# A Nanobody Against a Helix-Turn-Helix Protein from Romboutsia

A phenylalanine at the end of a helix, next to a leucine, was the most distinctive residue of the binding site on this Romboutsia helix-turn-helix protein. The binder was a 122-residue nanobody, numbered here sequentially along its chain and not by an antibody scheme. All structures and binding effects below were computed, and experiments would be needed to confirm them.

Target sequence: MGLRILKSKRALFGLTQVKVANMMGMNTKTYNLKENGRVDFSLEEVVKISKVLNLNIKEVNEIFLNLDIEN

Starting nanobody: QVQLQESGGGLVQAGDSLRLSCTTSGSGFSILASGWFRQAPGEEREFGASIDWTGNKNYADSVKGRFTISRDNAKNTVYLQMNSLKAEDTAVYYCAADIRLASSGTASELYWGQGTQVTVSS

In silico complex, binder last:
Amino acid sequence: MGLRILKSKRALFGLTQVKVANMMGMNTKTYNLKENGRVDFSLEEVVKISKVLNLNIKEVNEIFLNLDIEN
Amino acid sequence: QVQLQESGGGLVQAGDSLRLSCTTSGSGFSILASGWFRQAPGEEREFGASIDWTGNKNYADSVKGRFTISRDNAKNTVYLQMNSLKAEDTAVYYCAADIRLASSGTASELYWGQGTQVTVSS
Repeated sequence: MGLRILKSKRALFGLTQVKVANMMGMNTKTYNLKENGRVDFSLEEVVKISKVLNLNIKEVNEIFLNLDIEN
Repeated sequence: QVQLQESGGGLVQAGDSLRLSCTTSGSGFSILASGWFRQAPGEEREFGASIDWTGNKNYADSVKGRFTISRDNAKNTVYLQMNSLKAEDTAVYYCAADIRLASSGTASELYWGQGTQVTVSS
């Protein structure tokens, strides 16, 4: 699942969910639900988390959009 | 293109040490962070250790004090020194790196190796 990519990238940089939630301007419980796929990220939040975790467009697609672009 | 290759896995006994290596091959890239994840049978892949481009190291609680991550930037190689191994450390160990391609500007992407088996018998 694409959200496992998000979790892994966060962990690789030593960032806690608390820290990322703070960077996103949301409470930690809300971030936890979104990262675990129980609540969707909004488009604005996708843009924001992409800057926080330095995601490229390919990763944004794999994590959030799942568009069939390269086939 | 850019590829990660793990080595150094194997069968050891509890209490033994083992050193894993992960080499990133290719050209036109920068490594922003590297790390190790592991996956035991029937479990989800879990974070083990990481080192970022500034040298900051992070460890999961389950391995703190026993595992040490380090790197050799000249060889594009990251190492995981695993000491005092326990049966619960048995897993496939995956190298991961967040890599920026020269062609991608500031954006980066997570890359994975194929994994190396570590088996710790008691």

The site had two parts. One ran from target Ile5 to Gly14 and included Lys9, Leu12 and Phe13; it faced the nanobody's framework and all its binding loops, CDR1, CDR2 and CDR3. The other, a polar stretch from target Asn54 to Glu59, faced CDR3.

1. The replacement S104Q, in CDR3, made predicted binding stronger. Ser104 had no steady contact with the target, whereas Gln104 formed a hydrogen bond to target Asn56. Glutamine carries its amide on a longer side chain, which probably let it reach a partner too distant for serine. This variant became the best design so far.

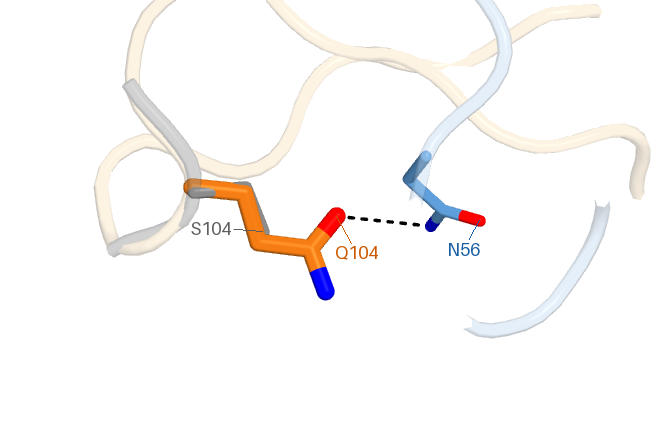
S104Q beside target Asn56, with the old side chain in gray, the new one in orange and target residues in blue. In every panel, a dashed line is a polar contact in that particular model; the text counts only contacts that most of the models share.

2. With N58M, in CDR2, predicted binding was much weaker. Asn58 had rested against target Gly14, but the methionine variant could not be placed on the target with confidence. A glycine allows a close approach to the backbone, which may suit a short amide better than a long, nonpolar chain. The design kept Asn58.

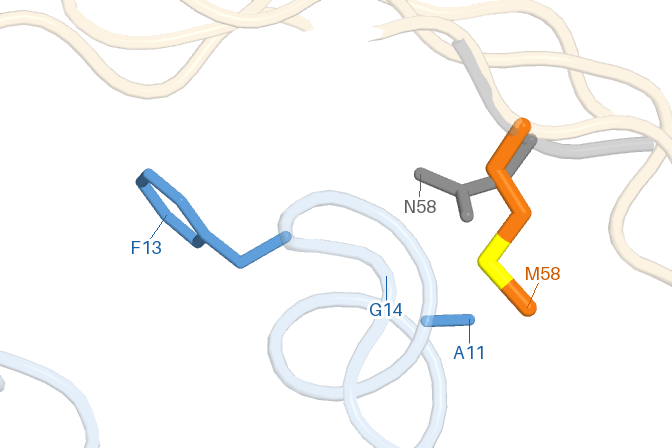
N58M with target Ala11, Phe13 and Gly14.

3. G35S, in CDR1, weakened predicted binding greatly. Gly35 had only grazed target Leu12, and with serine there the model found no reliable binding arrangement. The glycine may have left room for the leucine, or helped the nanobody keep its local shape. Gly35 stayed.

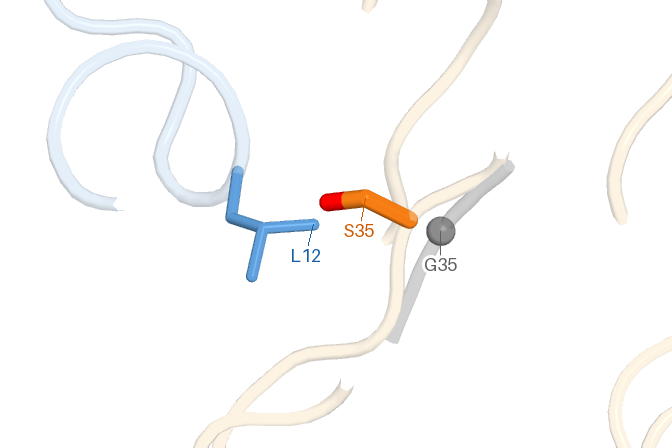
G35S near target Leu12, with the variant superimposed on the earlier design's pose.

4. Together, D52Q in CDR2 and A96T in CDR3 gave stronger predicted binding. Asp52 had scarcely reached target Phe13, but Gln52 lay against that residue and hydrogen-bonded to its backbone. Thr96 made firm contact with target Leu12, which alanine had only brushed, and binder Leu110 gained contact with target Ser8. A neutral amide suits the exposed backbone carbonyls at a helix end, and threonine offers more surface to a leucine. Either replacement could have supplied the gain, and both were carried forward.

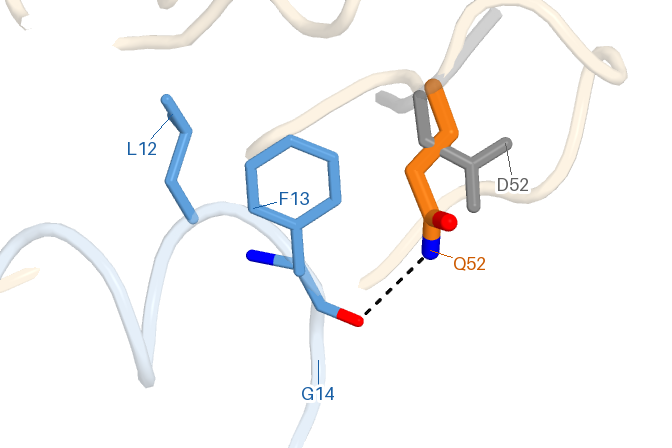
D52Q with target Leu12, Phe13 and Gly14.

5. Pairing L32V in CDR1 with E109Q in CDR3 left predicted binding about the same. Valine touched target Phe13, as leucine had. Gln109 kept the hydrogen bond to target Asn56 and the contact with Glu59, but lost the salt bridge to Lys58. That charge pair therefore seemed dispensable, although the replacements could have offset each other. Neither was adopted.

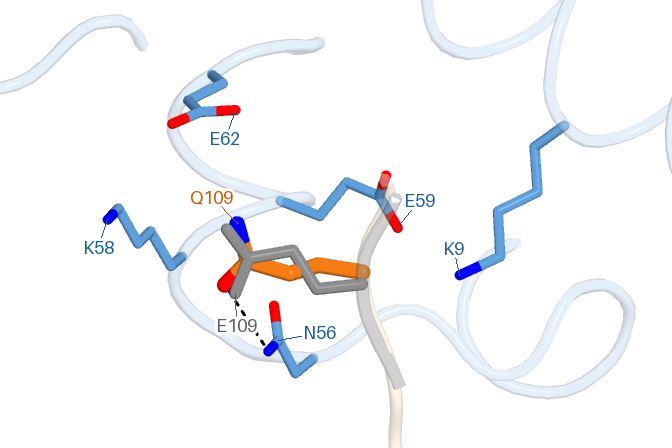
E109Q among target Lys9, Asn56, Lys58, Glu59 and Glu62.

6. Predicted binding became much weaker with S108Y, in CDR3. Ser108 had linked the two parts of the site, hydrogen-bonding to target Lys9 and Asn54 and pairing its backbone with that of Asn54 and Asn56. The tyrosine variant had no dependable modelled position. Tyrosine also has a hydroxyl, but carries it beyond a large ring, so it probably could not fit the same close network. Serine was retained.

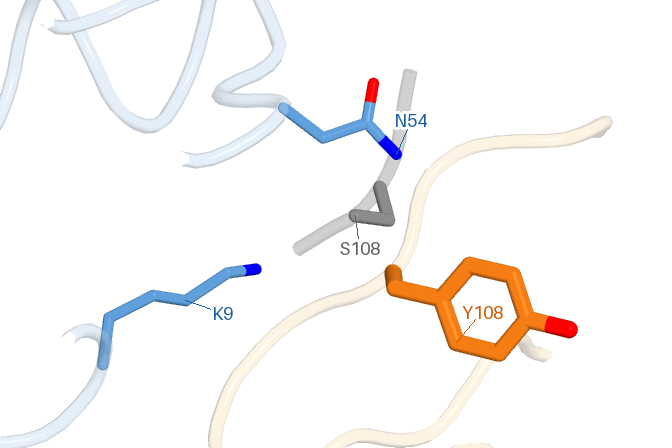
S108Y with target Lys9 and Asn54.

7. A107G, in CDR3, strengthened predicted binding. Ala107 had pressed against target Asn56, while Gly107 only skimmed Asn54, Leu55 and Asn56, and the backbone hydrogen bond from binder Thr106 to target Asn54 disappeared. These losses did not explain the gain. Glycine can adopt backbone angles unfavorable to other residues, and may have let CDR3 settle with less strain or crowding. It joined the best design so far.

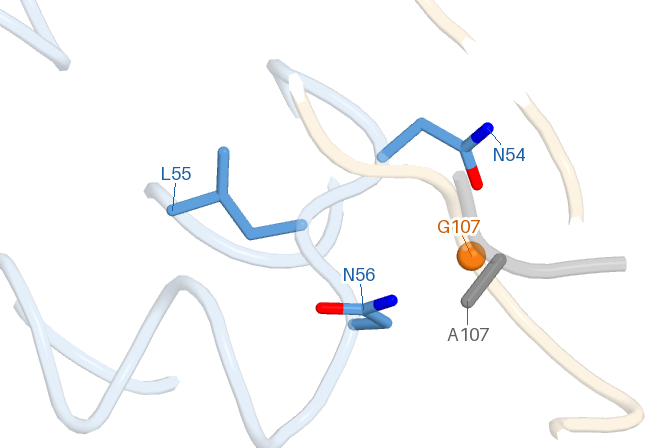
A107G beside target Asn54, Leu55 and Asn56.

8. Combining G35W in CDR1 with T106N in CDR3 produced much weaker predicted binding. Gly35 and Thr106 had made only light contact, with target Leu12 and Asn56 respectively, and the variant yielded no trustworthy complex. Since even serine had been poorly tolerated at position 35, the bulky tryptophan was the likelier cause, though T106N was not tested alone. Both were discarded.

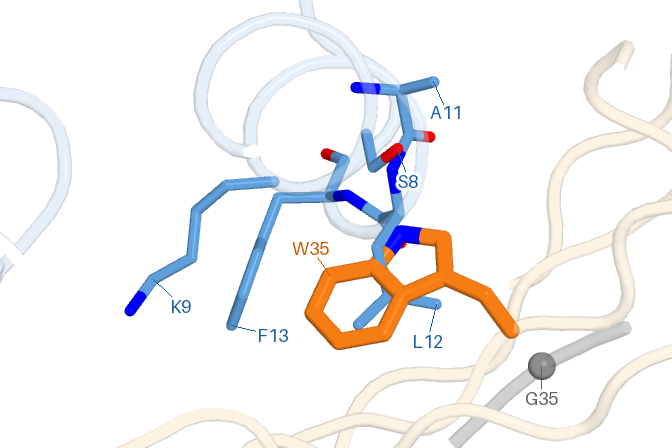
G35W, overlaid on the earlier design's pose, with target Ser8, Lys9, Ala11, Leu12 and Phe13.

9. S34T in CDR1 and G107L in CDR3 together made predicted binding weaker. Thr34, like serine, hardly touched target Leu12. Leu107 packed against target Asn54 and Asn56, and the backbone hydrogen bond from binder Thr106 to Asn54 returned. More contact thus did not mean a better prediction. The result was consistent with a preference for glycine at 107, but the threonine could have contributed, and neither replacement was kept.

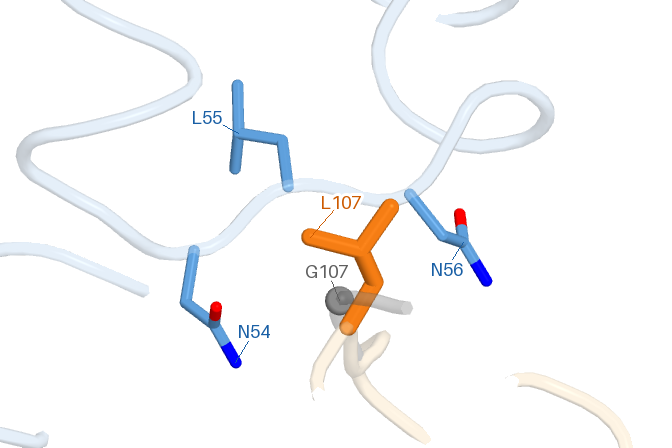
G107L against target Asn54, Leu55 and Asn56.

10. After A102P, in CDR3, predicted binding was essentially unchanged. Neither alanine nor proline made steady contact with the target. Proline restricts the backbone, but this part of the loop apparently accepted the restriction without benefiting from it. Ala102 remained.

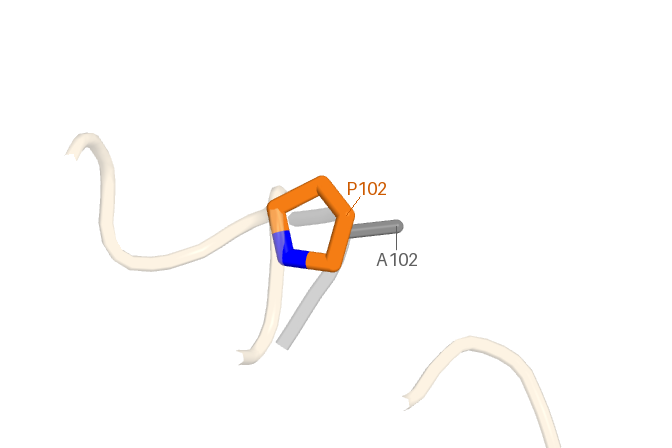
A102P, with no target residue close enough to be drawn.

11. The adjacent CDR3 replacements G107Y and S108G led to much weaker predicted binding. Tyr107 lay across target Asn54, Leu55 and Asn56, where glycine had made little contact. Gly108 kept the backbone hydrogen bond to target Lys9 but lost the rest of serine's network. Binder Glu109 also lost its hold on target Asn56 and came near the like-charged Glu62. Added bulk and a missing hydroxyl may both have shifted the loop, and the pair was dropped.

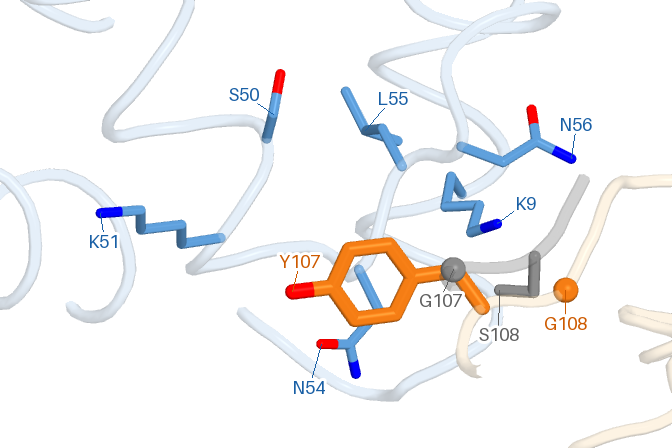
S108G and G107Y with target Lys9, Ser50, Lys51, Asn54, Leu55 and Asn56.

12. K57L, in CDR2, made little difference to predicted binding. Neither lysine nor leucine engaged the target consistently, which probably explains why exchanging a charge for a nonpolar group mattered so little. The design kept Lys57.

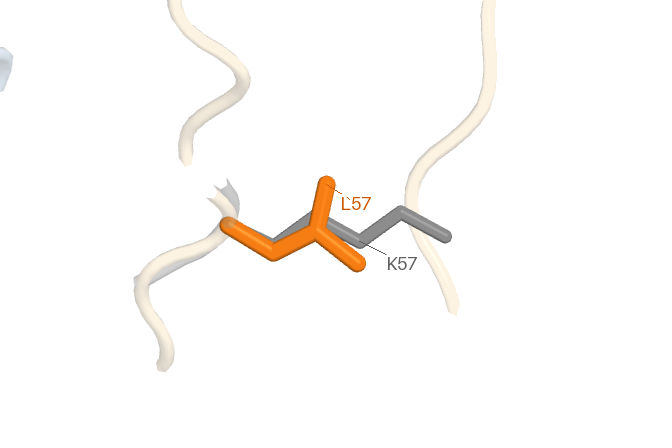
K57L, with no target residue within drawing range.

13. Much weaker predicted binding followed L110Y, in CDR3. Leu110 had nestled against target Ser8 and Lys9 while its backbone hydrogen-bonded to Glu59. With tyrosine, no convincing placement emerged. The longer, rigid ring may have been too large for the space beside the helix, so leucine stayed.

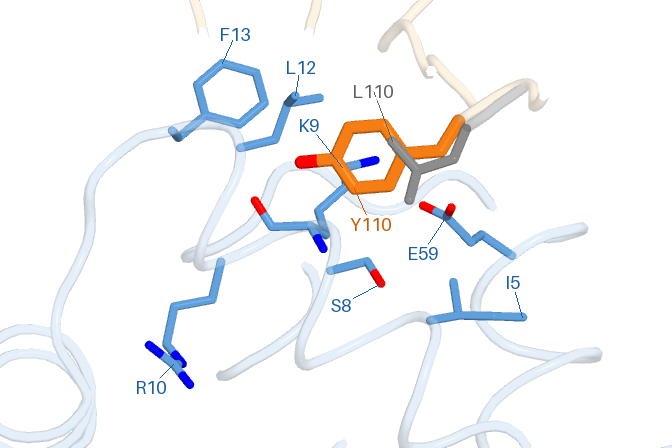
L110Y, laid onto the earlier design's pose, among target Ile5, Ser8, Lys9, Arg10, Leu12, Phe13 and Glu59.

14. G107I, in CDR3, left predicted binding much weaker. Ile107 pressed on target Asn56, which glycine had only grazed, and binder Ser108 gained a backbone hydrogen bond to that residue. However, Ser108 lost its hydrogen bonds to target Lys9, and binder Asp98 no longer packed against that lysine. Isoleucine branches close to the backbone and may have forced the loop away from Lys9. Glycine was retained.

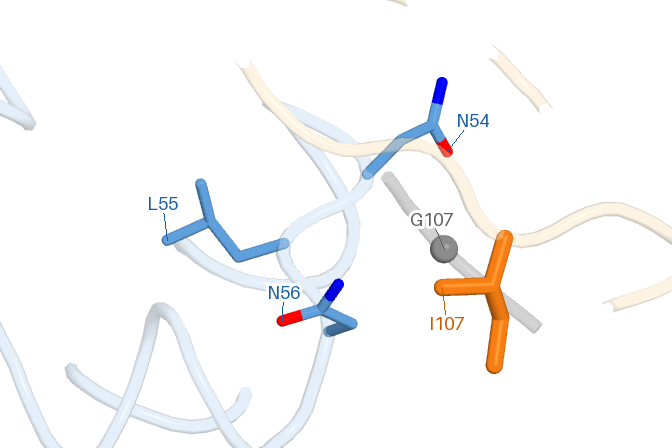
G107I beside target Asn54, Leu55 and Asn56.

15. When G35Q in CDR1 was combined with Q52P in CDR2, predicted binding was much weaker. Gly35 had sat lightly by target Leu12 and Gln52 had engaged Phe13, but the variant's position on the target was uncertain. Proline lacks glutamine's hydrogen-bonding amide and may distort the loop, while position 35 had again been enlarged. Either could account for the loss, and neither was carried forward.

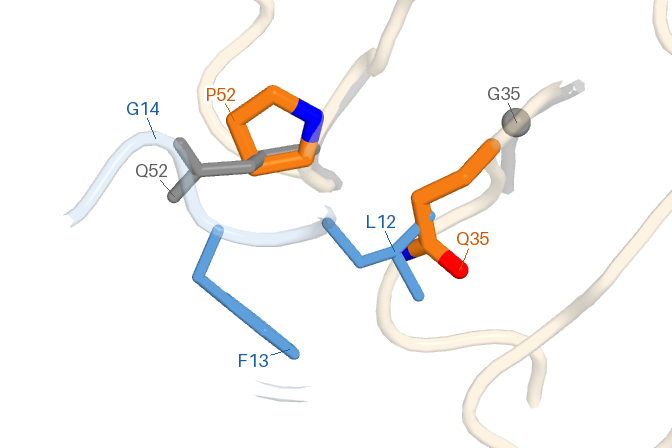
Q52P and G35Q near target Leu12, Phe13 and Gly14, with the variant superimposed on the earlier design's pose.

16. Restoring two starting residues, through Q52D in CDR2 and G107A in CDR3, gave weaker predicted binding. Asp52 lost glutamine's hydrogen bond and packing with target Phe13, while Ala107 again rested on target Asn56. Binder Gln104 and Thr106 regained hydrogen bonds to target Asn56 and Asn54 respectively, and binder Glu109 lost its packing on Asn56. The result agreed with trials 4 and 7 but did not separate the two replacements. Gln52 and Gly107 stayed.

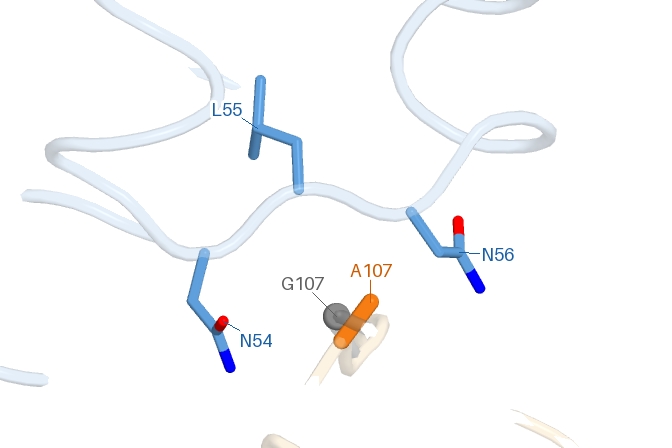
G107A with target Asn54, Leu55 and Asn56.

The best design overall was that of trial 7, carrying D52Q, A96T, S104Q and A107G. Its modelled interface was confident, and its predicted binding was much stronger than that of the starting nanobody. The Gln104 hydrogen bond from trial 1 was no longer a steady contact in this complex.

Final nanobody: QVQLQESGGGLVQAGDSLRLSCTTSGSGFSILASGWFRQAPGEEREFGASIQWTGNKNYADSVKGRFTISRDNAKNTVYLQMNSLKAEDTAVYYCTADIRLASQGTGSELYWGQGTQVTVSS

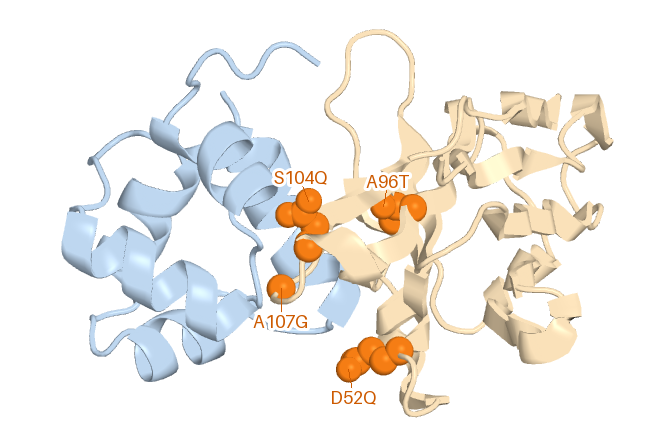
The whole final complex, with the target in pale blue, the binder in pale orange and the side chains that differ from the start as orange spheres.

The predictions favored a binder that closely covered target Leu12 and Phe13. Binder Leu32, Ala33 and Thr96 supplied nonpolar surface there, while Ser50 and Gln52 hydrogen-bonded to the backbone; Gln52 and Thr96 were supported only as a pair. Framework Phe37, Phe47 and Trp112 covered the neighboring target Ser8 and Ala11, although these aromatics were never varied.

At the polar part of the site, the predictions favored a flexible glycine at binder position 107, a small hydroxyl at 108 to link target Lys9 with Asn54, and a leucine at 110. Binder Asp98 formed a salt bridge with target Lys9 but was untested, and the charge at binder 109 appeared less important. Binder positions 57 and 102 tolerated the replacements tried. The changes to avoid were a side chain at binder position 35, methionine in place of Asn58, added bulk at 107, and tyrosine at 108 or 110.